# A helical minibinder against Rpo11

A phenylalanine near the end of the target's C-terminal helix marks one end of a long, mostly hydrophobic site that stretches across to the N-terminal strand. The target is DNA-directed RNA polymerase subunit Rpo11 from the DPANN group, and the binder is a helical protein of 88 residues.

Target sequence: MDIDVVEQKKNKIIFKLKGATHTLCNILKKELQEDSHVKVATYSIKHPLTSDPRFIVETDGEDIKKVLVSAAERIKKTSDKFLEAFKKEVK

Starting binder: GGDEALELLYLLLILARFIRMKKAVVKAYKKSKKAALEAIKKYKEALSKRLEEFEKQAKDPKFKKKLEKLKEDVKEQAEEMMKIIEEN

Predicted complex (target, then binder):
Amino acid sequence: MDIDVVEQKKNKIIFKLKGATHTLCNILKKELQEDSHVKVATYSIKHPLTSDPRFIVETDGEDIKKVLVSAAERIKKTSDKFLEAFKKEVK
Amino acid sequence: GGDEALELLYLLLILARFIRMKKAVVKAYKKSKKAALEAIKKYKEALSKRLEEFEKQAKDPKFKKKLEKLKEDVKEQAEEMMKIIEEN
Repeated sequence: MDIDVVEQKKNKIIFKLKGATHTLCNILKKELQEDSHVKVATYSIKHPLTSDPRFIVETDGEDIKKVLVSAAERIKKTSDKFLEAFKKEVK
Repeated sequence: GGDEALELLYLLLILARFIRMKKAVVKAYKKSKKAALEAIKKYKEALSKRLEEFEKQAKDPKFKKKLEKLKEDVKEQAEEMMKIIEEN
């Protein structure tokens, strides 16, 4: 399993991402930080050669699952709009 | 409860990979059309394989259905990007 949920509360989740890169983690971090209800969204790698990235996401009281749904909707919308931007780039 | 959050995290990771793929294709296009087409094919295959892995791990039929729809979306958008590149 790629994801290990270490802690889950209504307004907080801590999870590890097995095999994730900094590039992938930074995309996820930036997207979660876009939500005004998110107080903390960060990851760390204790031992870069041996440890998996560990994420902490904490809200201002908002339900963590609602935050995750909203992030997924935003990423999907951004992804769908990409084709228009891509057409401009390829011209 | 906890199963729902895990499913949402899987979904987020796939979408983040989808964004990474598209950024990589744009970067490859700056080198050549051939590099962009090769990047699309490589990332499409890698992302489809990742989705299949999640489908095998998922036990909730609704979550499996969401992953299958996303797999089709990845395929369709990859094919459209290739058409755009070949036409320009």

All structures and shifts in binding described here come from computation, and no experiment has checked them. Each step edits the running best and is compared with it.

## The target's C-terminal helix

Step 1 makes Y10L and K22L. The binder's Tyr10 rests on the target's Ile3, while Lys22 hydrogen-bonds to the side chain and backbone of target Ser79 and lies against Phe82. The modelled interaction is essentially unchanged, and neither edit is kept. Leu10 still meets Ile3, and Leu22 touches Ser79 and Phe82 without the hydrogen bonds. Nonpolar contact may make up for their loss.

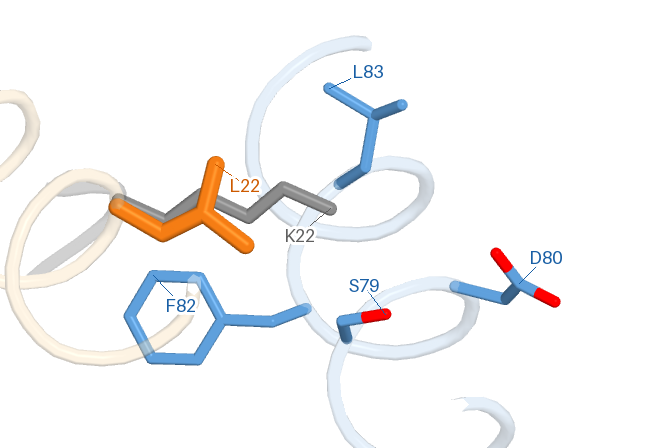
K22L beside target Ser79, Asp80, Phe82 and Leu83, with the old side chain gray, the new one orange and target residues blue. Dashes in these pictures mark polar contacts in a single prediction; the text goes by what most predictions agree on, which may be fewer bonds.

Step 2 pairs V26A with E53K. Val26 sits against the target's Phe82, Phe86 and Glu89, and Glu53, on binder helix 2, has no lasting contact. The modelled interaction gets stronger, making this the running best. Ala26 only grazes Phe86 and Glu89, and Lys53 finds no steady partner, so the contacts do not explain the gain.

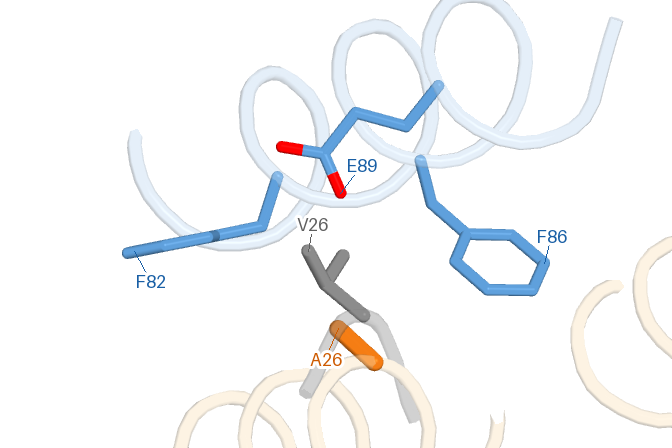
V26A near target Phe82, Phe86 and Glu89.

Step 3 combines L6D, L15N, R50Q and I85W. Leu6 touches the target's Ile3, Leu15 its Ala72, Ile75 and Lys76, and Ile85 its Phe86, while Arg50 forms a salt bridge with target Asp2. The modelled interaction gets much weaker, and the variant is dropped. No reliable bound arrangement emerges. Putting polar groups in place of two interface leucines is a plausible cause, though the four edits cannot be separated.

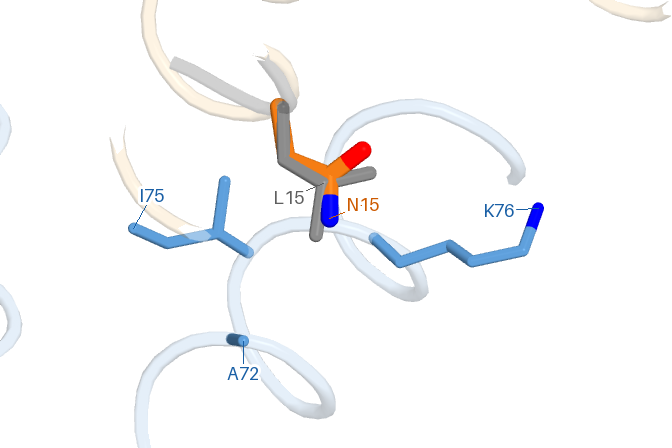
L15N with target Ala72, Ile75 and Lys76.

In step 4, L15F and M81W enlarge two side chains: Leu15, on the target's Ala72, Ile75 and Lys76, and Met81, on its Leu83 and Phe86. The pair weakens the modelled interaction and is set aside. Both rings keep the old partners, but the binder's Val25 loses target Phe86 as Tyr29 gains it. The extra bulk may shift how the helices sit together.

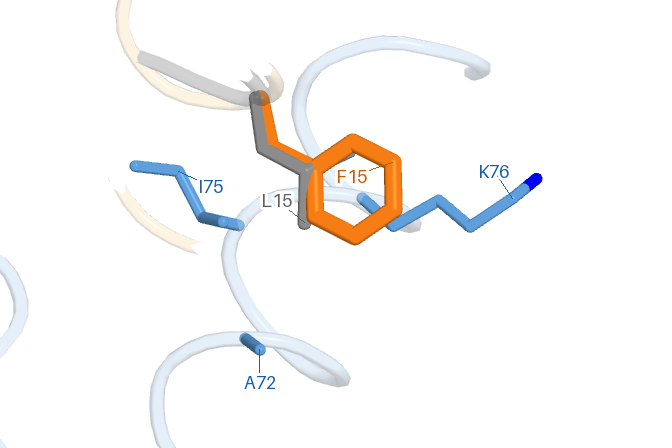
L15F against target Ala72, Ile75 and Lys76.

Step 5 tries F18W alone, where Phe18 just brushes the target's Ser79. The modelled interaction holds level, so the running best stands. Trp18 reaches target Lys76, a peripheral contact that seems to add little.

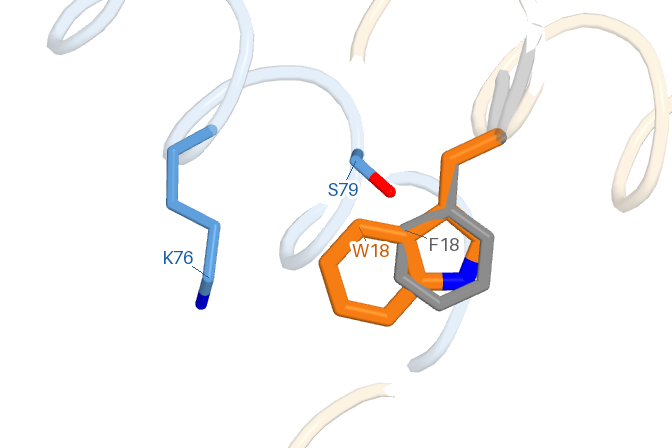
F18W near target Lys76 and Ser79.

## The N-terminal strand and its neighbouring helices

Step 6 makes R50Q by itself, replacing the arginine that pairs with the target's Asp2. This strengthens the modelled interaction, and the edit is carried forward. Gln50 lies against target Met1 and hydrogen-bonds to its backbone. The binder's Lys53 takes over the salt bridge to Asp2, Arg17 also reaches Met1, and Leu13 moves from target Leu17 to Leu24. The likely benefit is that the binder now holds both of the target's first two residues. R50Q was also part of step 3, a reminder that a useful edit can be hidden by its companions.

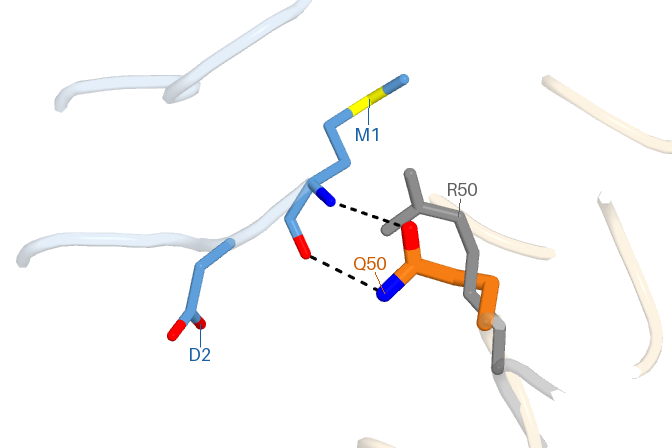
R50Q beside target Met1 and Asp2.

Step 7 brings L8M and L13F. Leu8 covers the target's Lys65, Leu68 and Val69, and Leu13 its Met1, Ile3 and Leu24. A much weaker modelled interaction follows, and both leucines stay. Met8 misses Lys65, Phe13 trades Met1 for target Leu17, and the binder's Gln50 no longer lies against Met1. The ring may disturb the hold on the N-terminus, although the methionine could share the cost.

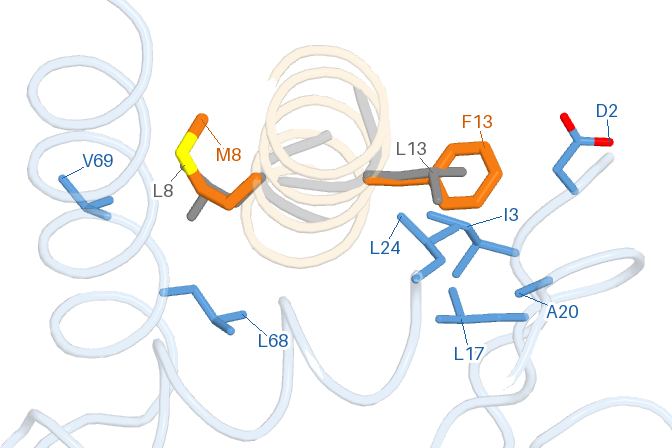
L13F and L8M among target Ile3, Leu17, Leu24, Leu68 and Val69.

## The two ends of the site

Step 8 makes E4H and I85D. Glu4 forms a salt bridge with the target's Lys65, and at the far end Ile85 leans on its Phe86. The modelled interaction weakens sharply, and the edits are discarded. The binder has no dependable placement. Histidine is mostly uncharged and aspartate is a poor partner for an aromatic face, so both ends may suffer.

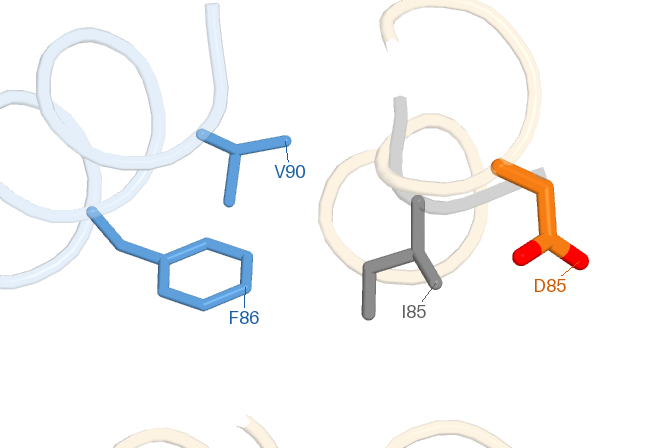
I85D near target Phe86 and Val90, with the variant laid onto the earlier design's pose.

Step 9 introduces A16V and I85V. Ala16 touches the target's Ile27, and Ile85 its Phe86. The modelled interaction comes out weaker, and neither edit stays. Val16 adds target Leu28 and Ile75, and Val85 still meets Phe86. More contacts need not mean a better fit: valine favors a helix less than alanine does and may crowd this spot, or the shorter Val85 may cover the ring less well.

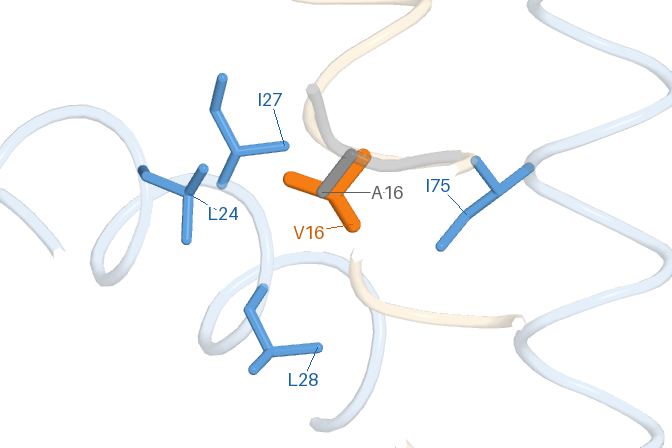
A16V among target Leu24, Ile27, Leu28 and Ile75.

Step 10 combines E4D, L8A, A26E and E80H. Glu4 and Glu80 form salt bridges with the target's Lys65 and Lys87 respectively, Leu8 covers its Lys65, Leu68 and Val69, and Ala26 touches its Phe86. The modelled interaction is far weaker, so the running best remains. Both salt bridges disappear, Ala8 no longer reaches Lys65, and Glu26 puts an acid beside target Phe86 and Glu89. The binder's Lys22 also loses its hydrogen bonds to target Ser79. These losses probably add up.

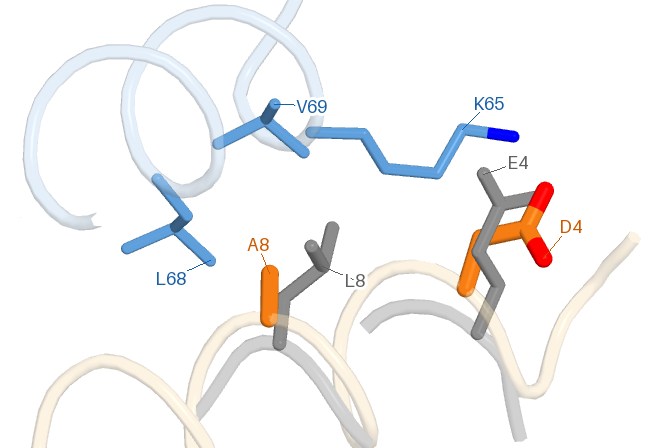
L8A and E4D near target Lys65, Leu68 and Val69.

## The strand face

Step 11 makes L9V and L13Y. Leu9 spans the target's Ile3, Phe15 and Leu68, and Leu13 contacts its Met1, Ile3 and Leu24. The modelled interaction gets weaker, and the pair is left behind. Val9 falls short of Leu68. Tyr13, like Phe13 earlier, swaps Met1 for target Leu17, and the binder's Arg17 and Gln50 lose Met1 too. Both aromatic variants thus loosen the same region, suggesting that leucine fits better, though neither ring is tested alone.

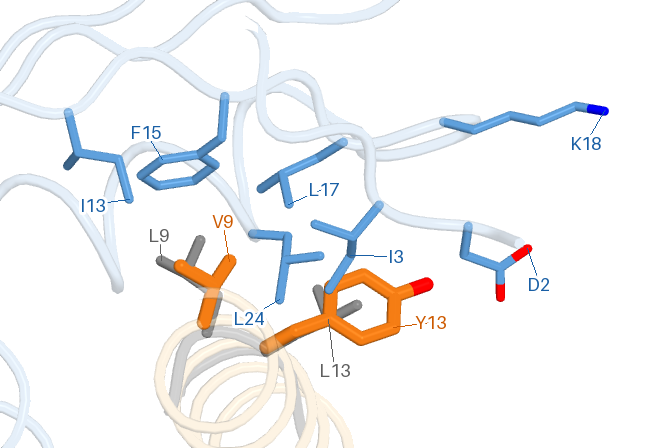
L13Y and L9V with target Ile3, Phe15, Leu17 and Leu24.

In step 12, the edits are L6I and N88F. Leu6 rests on the target's Ile3, and the terminal Asn88 on its Val90. Together they leave the modelled interaction much weaker and are not kept. Ile6 moves to target Val5, Phe88 adds target Lys91, and the binder's Gln77 loses a hydrogen bond to target Asp80. Leaving Ile3 may matter, but these small shifts do not readily explain so large a drop.

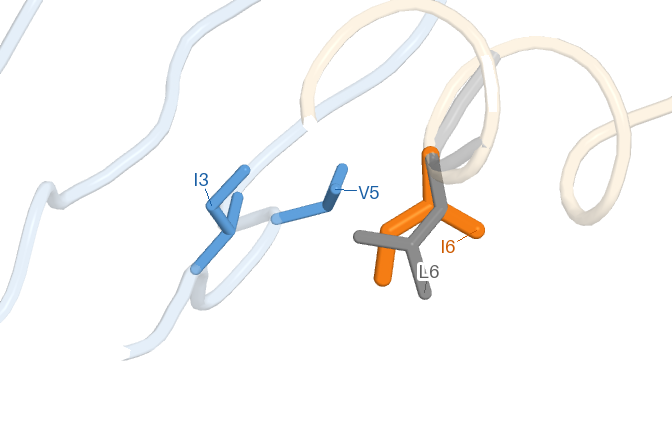
L6I near target Ile3 and Val5.

## The central groove and its rim

Step 13 makes L12M, I19L, R20E and D73K. Leu12 sits among the target's Leu28, Leu68, Ala71 and Ala72, and Ile19 against its Ile27, Ile75, Thr78 and Ser79. Arg20 hydrogen-bonds to target Thr21 and touches Thr23, while Asp73 forms a salt bridge with target Lys76. The modelled interaction gets stronger, and all four edits enter the running best.

Met12 gives up the two alanines and reaches target Leu32, and Leu19 exchanges Ile75 for Phe82, with the binder's Ala16 picking up Ile75. Glu20 keeps the arginine's contacts, and Lys73 has no steady partner. A better fit in the groove may outweigh the lost salt bridge, but no single edit can be credited.

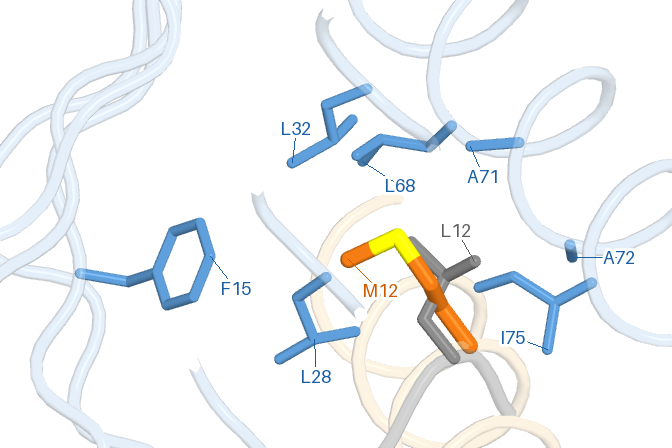
L12M in the pocket lined by target Phe15, Leu28, Leu32, Leu68, Ala71, Ala72 and Ile75.

Step 14 tries S48V on binder helix 2, where Ser48 has no regular contact with the target. The modelled interaction stays about the same, and the edit is not adopted. Val48 is equally out of contact, which probably explains the indifference.

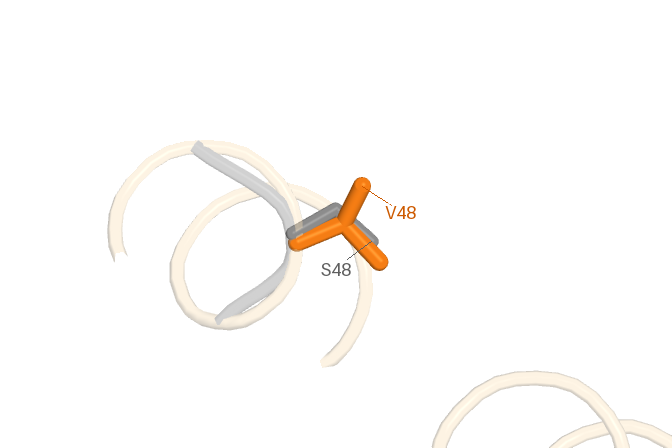
S48V, with no target residue close enough to be drawn.

Step 15 makes A5V, where Ala5 skims the target's Gln8, Ile13, Lys65 and Leu68. There is no clear change in the modelled interaction, so alanine stays. Val5 settles against Gln8 and Lys65, polar rim residues that likely offer little reward for added hydrophobic bulk.

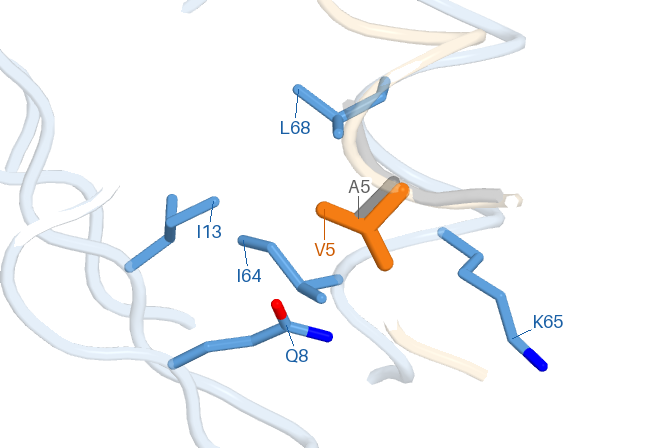
A5V near target Gln8, Ile13, Lys65 and Leu68.

## Helix 1 along the site

Step 16 combines L9V, L15P, V25K and K53E. Leu9 contacts the target's Ile3, Ile13, Phe15 and Leu68, Leu15 its Ala72, Ile75 and Lys76, and Val25 its Phe86, while Lys53 pairs with target Asp2. The modelled interaction becomes far weaker, and the variant is dropped. No trustworthy complex is predicted. Proline probably disrupts the main binding helix, and Glu53 would face a like charge, but the other two edits may also contribute.

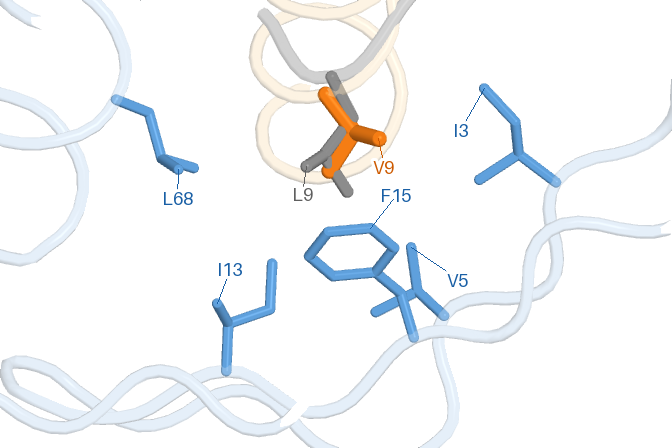
L9V with target Ile3, Val5, Ile13, Phe15 and Leu68.

Step 17 makes L6M, replacing the leucine on the target's Ile3. The modelled interaction scarcely moves, and the running best is retained. Met6 keeps Ile3 and adds target Val5, suggesting that either flexible methionine or leucine can cover this edge.

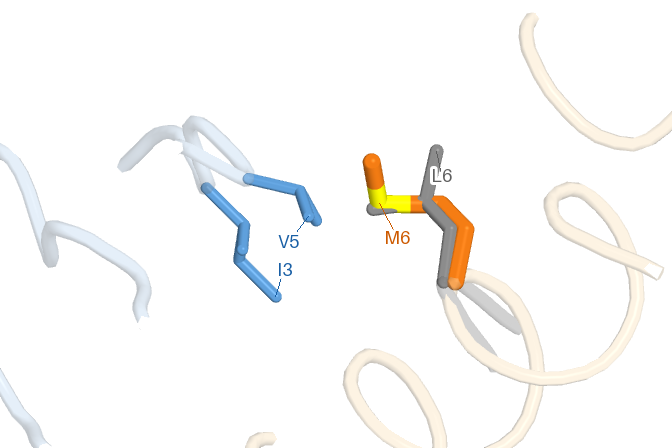
L6M beside target Ile3 and Val5.

## What the predictions favor

The overall best is the design from step 13, whose modelled interaction is much stronger than that of the start and whose interface is predicted with confidence. It carries L12M, I19L, R20E, V26A, R50Q, E53K and D73K.

Final binder: GGDEALELLYLMLILARFLEMKKAVAKAYKKSKKAALEAIKKYKEALSKQLEKFEKQAKDPKFKKKLEKLKEKVKEQAEEMMKIIEEN

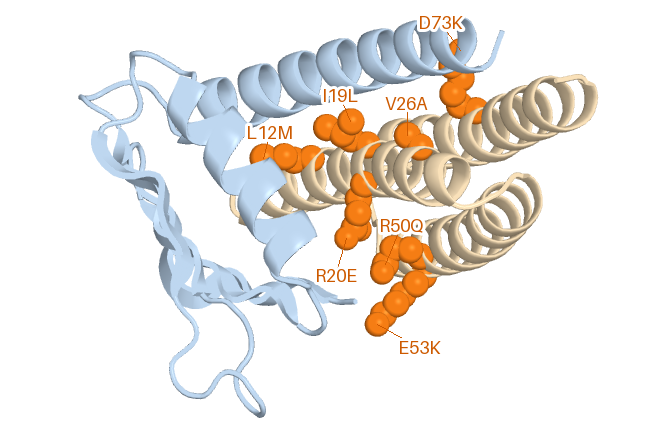
The whole final complex, with the target pale blue, the binder pale orange and side chains that differ from the start as orange spheres.

The predictions favor an unbroken helix 1 with a stripe of medium-sized aliphatic side chains. Leucines at binder positions 8, 9, 13 and 15 cover the target's Ile3, Phe15, Leu24, Leu68, Val69 and Ile75. Met12 and Leu19 fill the groove from target Leu32 to Phe82, with a small Ala16 between them. Position 6 accepts leucine or methionine. The target's Phe86 is best served by a nonpolar surround, supplied by the binder's Val25, Ala26, Tyr29, Met81 and Ile85.

The favored polar contacts lie at the margins. The binder's Gln50 and Lys53 hold target Met1 and Asp2, and Glu4 and Glu80 pair with target Lys65 and Lys87. Gln50 has the clearest support, since it improves the prediction on its own, whereas added bulk at binder positions 5 and 18 brings no gain.

The models argue against aromatic rings at binder positions 13 and 15, shorter side chains at 8 and 9, proline within helix 1, and polar or charged replacements in the hydrophobic patches. These warnings come from combined edits, so they are firmer as a pattern than at any one position.